Biochemist: How does a binder grip a site where greasy loop side chains lie among charged groups and exposed backbone? Our target is an Actinoplanes ABC transporter ATP-binding protein/permease.

Its sequence: MEIRAAGVHVTLEPGTLTVVTGEDATTLLDLATGLAPTDGVVKFNGTDVRLLTGDEVPSSVAVVTSNPFLIAGSVRDNICLGAAPTEEEVRRALWLAAIDGPAPDRRQIGLARALLRLPALLILDRATDDLAPDVEARILRRLAGTALTVLATAHRESALARADQVITLGTRPAYATA

The starting 74-residue minibinder: SRAAEEKFEFLKKILYLLLEKVENQEAPVEELREMFIDLYDTMLMYIGKMKSEDYKKTLLDIISEIKKKIKELQ

In silico complex, binder last:
Amino acid sequence: MEIRAAGVHVTLEPGTLTVVTGEDATTLLDLATGLAPTDGVVKFNGTDVRLLTGDEVPSSVAVVTSNPFLIAGSVRDNICLGAAPTEEEVRRALWLAAIDGPAPDRRQIGLARALLRLPALLILDRATDDLAPDVEARILRRLAGTALTVLATAHRESALARADQVITLGTRPAYATA
Amino acid sequence: SRAAEEKFEFLKKILYLLLEKVENQEAPVEELREMFIDLYDTMLMYIGKMKSEDYKKTLLDIISEIKKKIKELQ
Repeated sequence: MEIRAAGVHVTLEPGTLTVVTGEDATTLLDLATGLAPTDGVVKFNGTDVRLLTGDEVPSSVAVVTSNPFLIAGSVRDNICLGAAPTEEEVRRALWLAAIDGPAPDRRQIGLARALLRLPALLILDRATDDLAPDVEARILRRLAGTALTVLATAHRESALARADQVITLGTRPAYATA
Repeated sequence: SRAAEEKFEFLKKILYLLLEKVENQEAPVEELREMFIDLYDTMLMYIGKMKSEDYKKTLLDIISEIKKKIKELQ
């Protein structure tokens, strides 16, 4: 998979964890996912990611942010959102999201929710930045042990040490001022 | 069926809760957008599995309204 945005070119190997870090990392990811209001295009296996995530077609791409929407209910209710997954599927999602006790961080809940979708590409947009470093390390270590393709923004050693590839962006691209 | 109707009502309630949060500006627009993105892909997956075209249309219309309201805040 190749990502080209804002003069940056990133190639993702299937089944690897790639961490993008540095001043422009969030901007690149926002462009790559179509979350920013720009012309950025991302292709996964030769197909525009936005076509995979179209309004009427279930997506093989899951984007996890730092602010999941939570409903009144249990942790399981928020992870499942009315689905009927198997117990094994729930246990896997809980384990990958490092949900080991009764009171996980909401960001871990959002991650588990995305993992239940069984995505081909998981995009973590600052999804672990506000978690304790040991929790961040466990999540990324566990994700790296799967066949899942993961693209994340992060900046701490707890994340960088777990990546198969680290891409450091040094300087924000120059844009014409409006 | 009863099970399909219950799932439809549940998903509709979730989407209306987010719509209300957007309309009342209960968080900064950046956070509202992130909540919408987090929920969006999961909702499209469940909608895509529904057999009722009326249920799909209703849920997609609510999603479109949420997107519109967030865009107006930006």

Structural biologist: It has to cover the nonpolar surface without stranding polar groups, here mainly using helices 1 and 2. All the structures and binding effects we discuss come from computation, not measurement.

Biochemist: Taking the start as our working design, should the binder mutations F10Y and I14A weaken binding?

Structural biologist: In helix 1, F10 touches target I71 and L81, and I14 touches target F69 and I71. Yes, predicted binding is far worse. Y10 keeps only I71, and A14 hardly reaches its partners. Reduced hydrophobic coverage may be responsible.

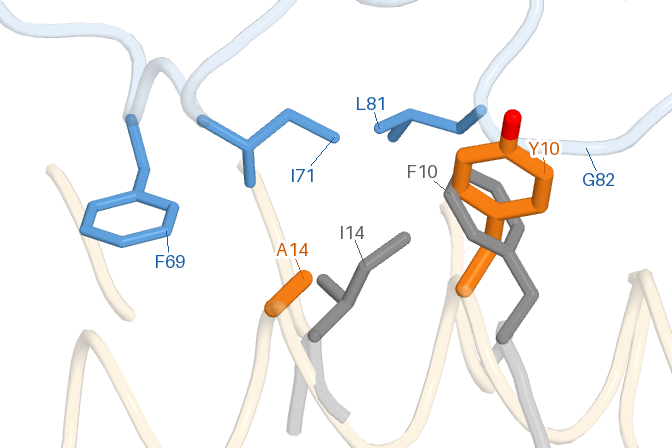
F10Y and I14A near target F69, I71 and L81, with old side chains gray, new ones orange and target residues blue. Only one of the repeated predictions is pictured each time, with dashes for its possible hydrogen bonds; some don't hold up in repeat predictions, and the text doesn't count them.

Biochemist: Is F10M with L17I worth pursuing?

Structural biologist: F10 lies against target I71 and L81, and L17, also in helix 1, against target F69. No, it is expected to bind worse. I17 retains F69, but M10 trades its partners for target G82, perhaps a poorer hydrophobic contact.

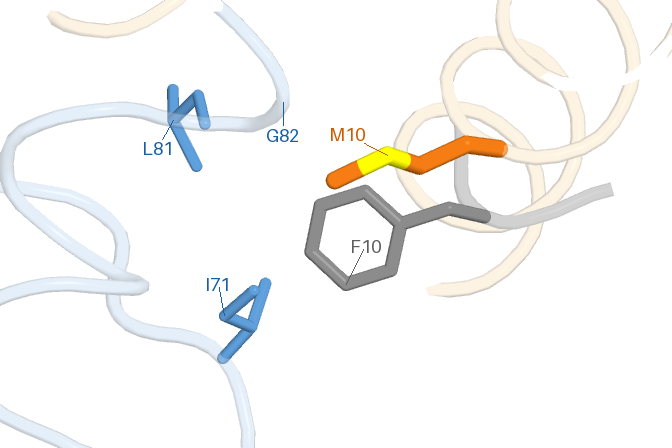
F10M beside target I71, L81 and G82.

Biochemist: Do L17F and E31S leave affinity intact?

Structural biologist: L17 meets target F69, and E31 in helix 2 meets target N67. No, computed affinity drops. F17 still touches F69 and S31 hydrogen-bonds to N67, so the contacts don't explain the loss.

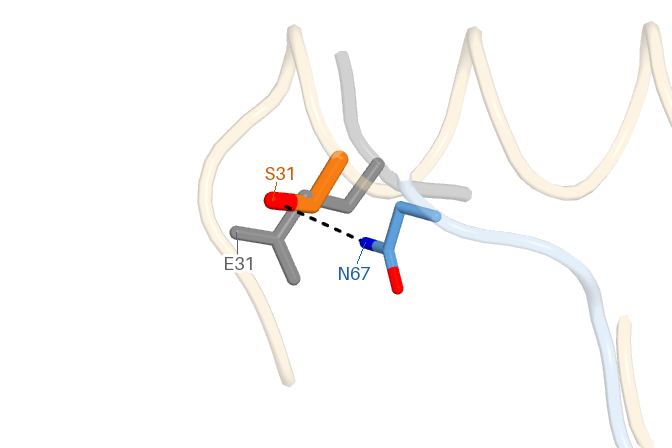
E31S beside target N67.

Biochemist: Should L17Y with D41E bind worse than the working design?

Structural biologist: L17 rests on target F69, while D41 in helix 2 grazes target V61, A62, V63 and R117. Yes, far worse, by prediction. Y17 keeps F69, and E41 reaches target T53. A longer acid may suit this nonpolar strand poorly, though the tyrosine could also be responsible.

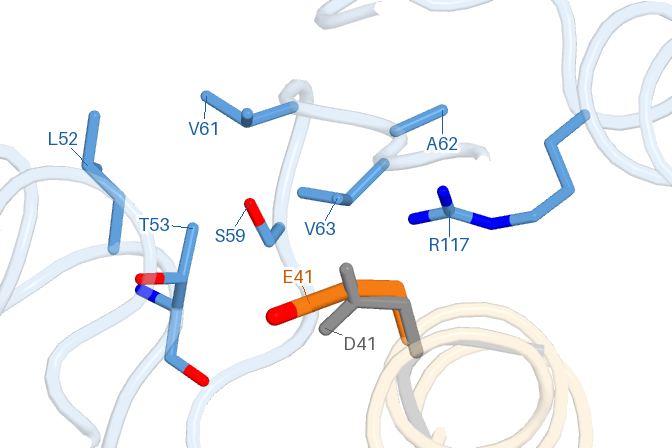
D41E among target T53, V61, A62, V63 and R117.

Biochemist: Is Y40R with M45G worth taking further?

Structural biologist: In helix 2, Y40 skims target D55 and M45 leans on target R117. No, modelled binding is weaker. R40 just brushes target T33, G45 scarcely reaches R117, and binder L18 and K21 lose target F69. Glycine plausibly costs both packing and helix stability.

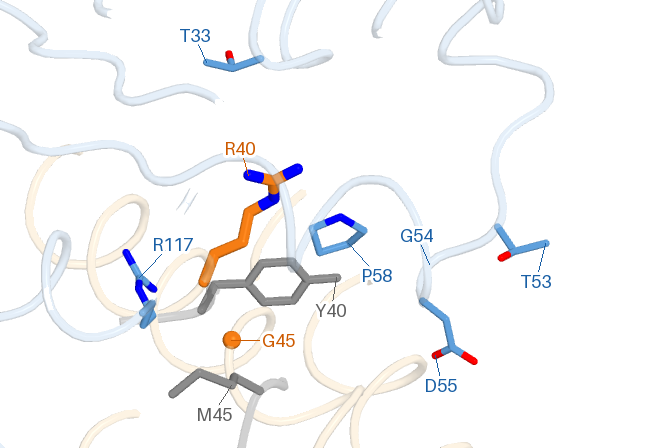
Y40R and M45G with target T33, D55 and R117.

Biochemist: Is affinity unchanged by I14V and D41S?

Structural biologist: I14 contacts target F69 and I71, and D41 only skirts the target strand. No, predicted affinity rises greatly, and this becomes the working design. V14 keeps both partners, while S41 nestles against target A62 and V63 and hydrogen-bonds to the V63 backbone. Binder D38 also gains a hydrogen bond to the backbone of target T65. A small hydroxyl probably fits where a carboxylate is costly to bury, although neither mutation is isolated.

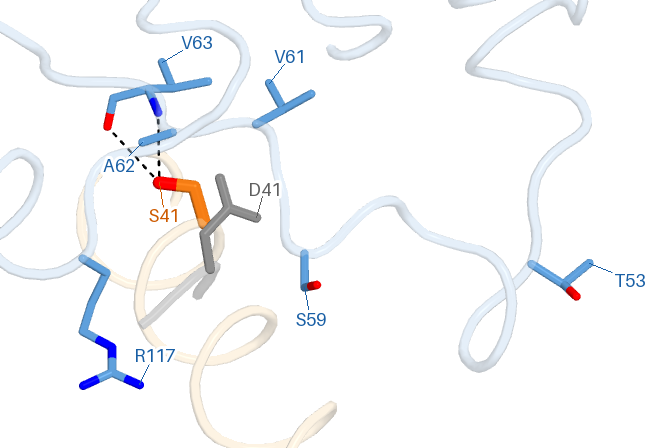
D41S beside target A62 and V63.

Biochemist: Should L18V with E34K bind worse than that design?

Structural biologist: L18 in helix 1 touches target F69. E34 in helix 2 meets target T65 and N67 and forms a salt bridge with target R126. Yes, predicted binding is far weaker. V18 retains F69, while K34 swaps the bridge for a hydrogen bond to target S66. Binder L11 and M35 also lose packing, so the cost may be spread across the interface.

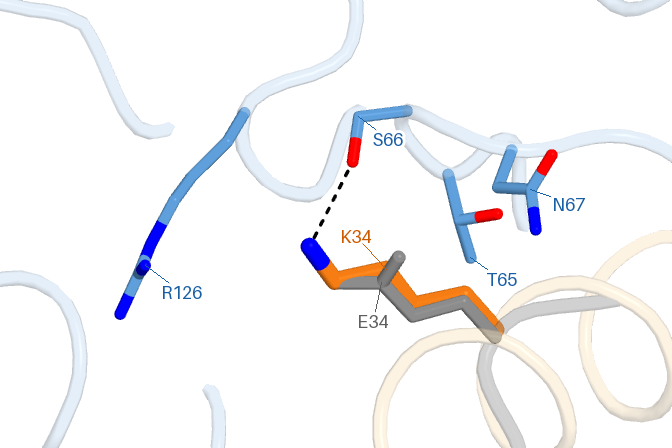
E34K among target T65, S66, N67 and R126.

Biochemist: Is Y40R with Y46E worth pursuing?

Structural biologist: Y40 now has no stable partner, and Y46 in helix 2 touches target A83. Yes, it is predicted to bind better, and both mutations join the working design. R40 hydrogen-bonds to the backbone of target T53, and E46 forms a salt bridge with target R117. Either gain might outweigh the bridge lost between binder D38 and target R113.

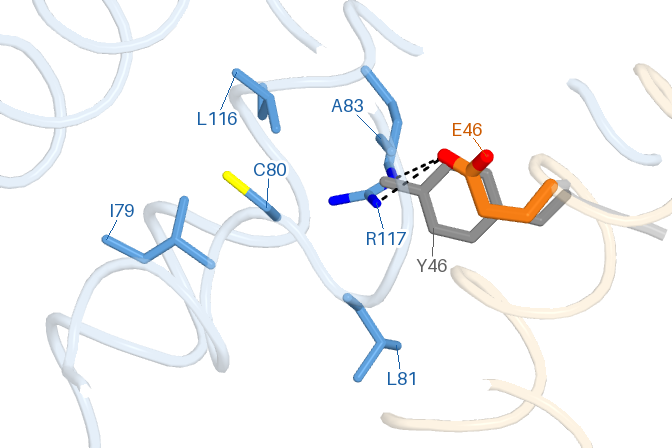
Y46E near target L81, A83 and R117.

Biochemist: Do E34K and K67L preserve affinity?

Structural biologist: E34 pairs with target R126, while K67 in helix 3 makes no lasting contact. Yes, computed affinity is about level, so the working design stays. K34 again exchanges R126 for target S66, and L67 remains unengaged. The bridge looks dispensable here, which casts suspicion on L18V earlier, though the backgrounds differ.

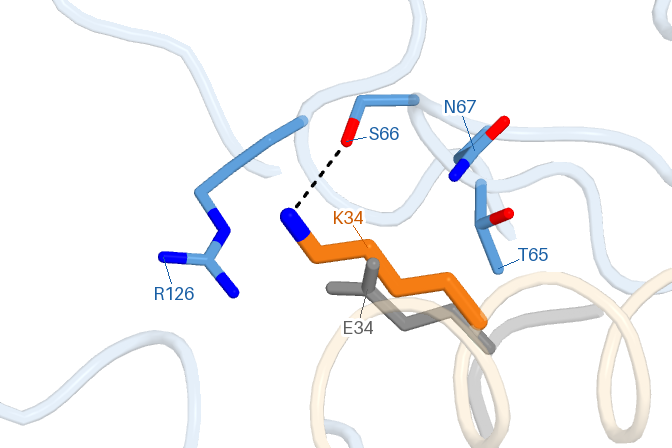
E34K near target S66 and R126.

Biochemist: Should F10L with K67A weaken binding?

Structural biologist: F10 covers target I71, L81 and G82, and K67 has no regular partner. No, expected binding is about the same, and neither is kept. L10 only grazes L81 and G82, and A67 stays free. Perhaps the other contacts now make the ring less necessary.

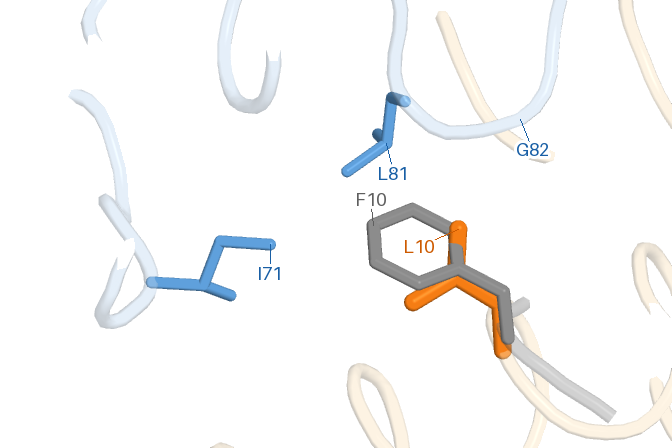
F10L beside target I71, L81 and G82.

Biochemist: Is F10W with V14A a variant to pursue?

Structural biologist: Both old residues touch target I71 and L81, with V14 also reaching target F69. Not for binding, which is essentially unchanged in the prediction. W10 adds target D77 while A14 nearly loses contact, so the larger ring may offset the smaller neighbour.

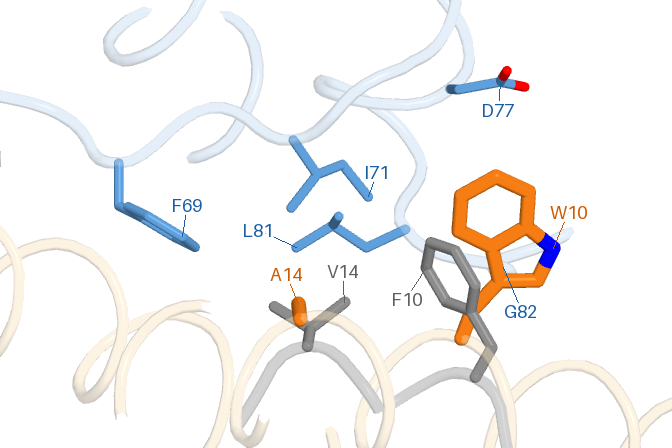
F10W and V14A with target F69, I71, D77 and L81.

Biochemist: Do D38L and E46Y leave affinity intact?

Structural biologist: D38 in helix 2 bonds to the target's T65 backbone and touches its P68, while E46 pairs with target R117. No, predicted affinity falls steeply. The binder shifts, putting L38 against target L81, R113 and R117, and Y46 against target A83 and A84. Binder V14 and L17 leave target F69. The two acids probably help position the binder, but their effects can't be separated.

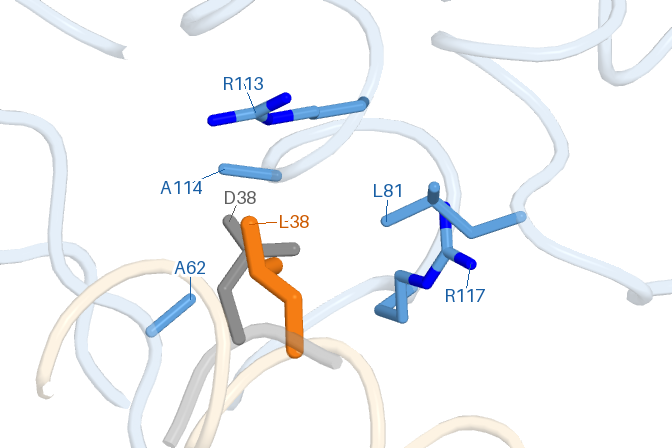
D38L near target L81, R113 and R117, with the old binder superimposed on the new pose.

Biochemist: Should I37F with M45Q bind worse than the working design?

Structural biologist: I37 in helix 2 contacts target T33 and V63, and M45 contacts target A62, R117 and P119. No, modelled binding is similar, and neither is adopted. F37 finds target L35, and Q45 meets target S59 and R117, possibly replacing what is lost.

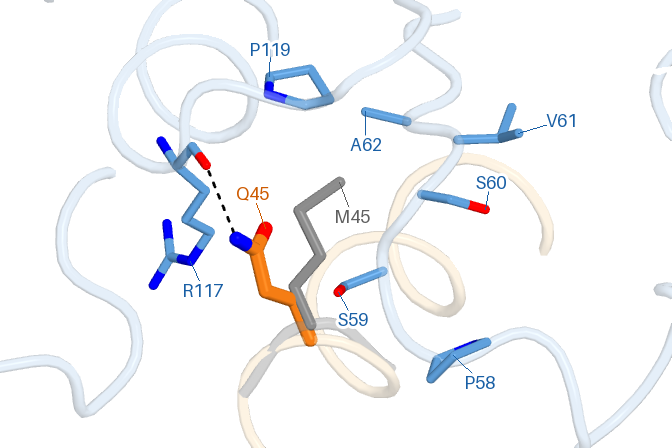
M45Q among target S59, A62, R117 and P119.

Biochemist: Is V14Q with R33L worth keeping?

Structural biologist: V14 sits against target F69, I71 and L81, and R33 in helix 2 against target L35. Not for binding, which is predicted to stay about level. Q14 keeps only I71, and L33 still meets L35. Binder L39 picks up L81, which may compensate.

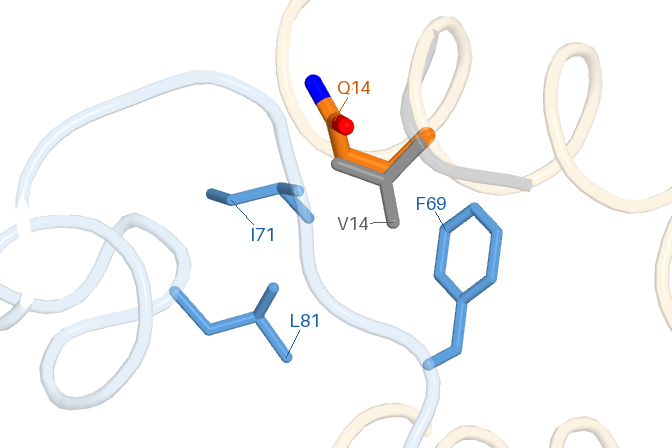
V14Q beside target F69, I71 and L81.

Biochemist: Do F10H and M45F maintain affinity?

Structural biologist: F10 spans target I71, L81 and G82, and M45 spans target A62, R117 and P119. Yes, computed affinity roughly holds, and the working design stands. H10 makes only glancing contact, while F45 meets target S59 and R117. Both positions seem tolerant in this background.

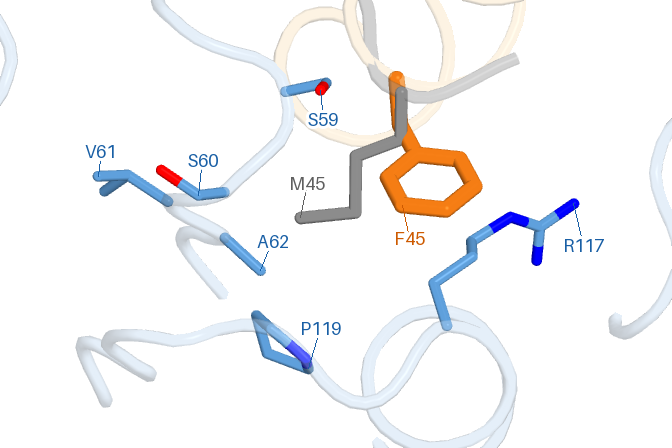
M45F among target S59, A62, R117 and P119.

Biochemist: Which design ranks highest overall?

Structural biologist: The one carrying I14V, Y40R, D41S and Y46E, with a confidently modelled interface and far better predicted binding than the start.

Its sequence: SRAAEEKFEFLKKVLYLLLEKVENQEAPVEELREMFIDLRSTMLMEIGKMKSEDYKKTLLDIISEIKKKIKELQ

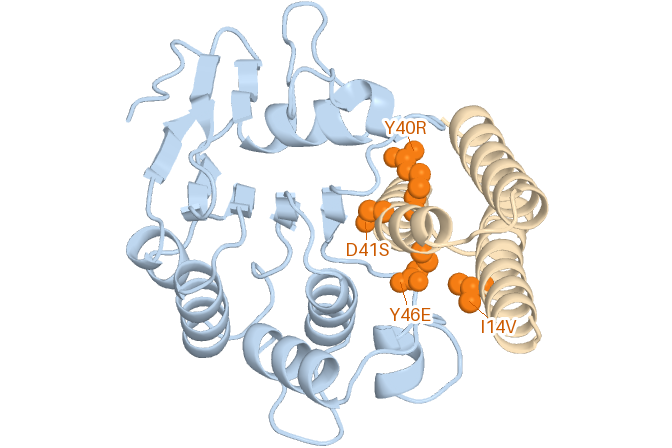
The whole complex, with the target pale blue, the binder pale orange and side chains differing from the start as orange spheres.

Biochemist: So what does this target want from a binder?

Structural biologist: The predictions favor a largely hydrophobic helix 1 face, at positions 10, 14, 17 and 18, over target F69, I71 and L81. On helix 2 they favor well-placed polar groups: small S41, acidic D38 and long R40 bonding to the target backbone at V63, T65 and T53 respectively, and acidic E46 opposite target R117. With those present, binder positions 10, 14, 33, 34, 37 and 45 tolerate some change.

Because the mutations come in pairs, the warnings are tentative. The predictions favor keeping the binder's leucines at 17 and 18, and avoiding an acid at 41, glycine at 45, or the joint loss of the acids at 38 and 46.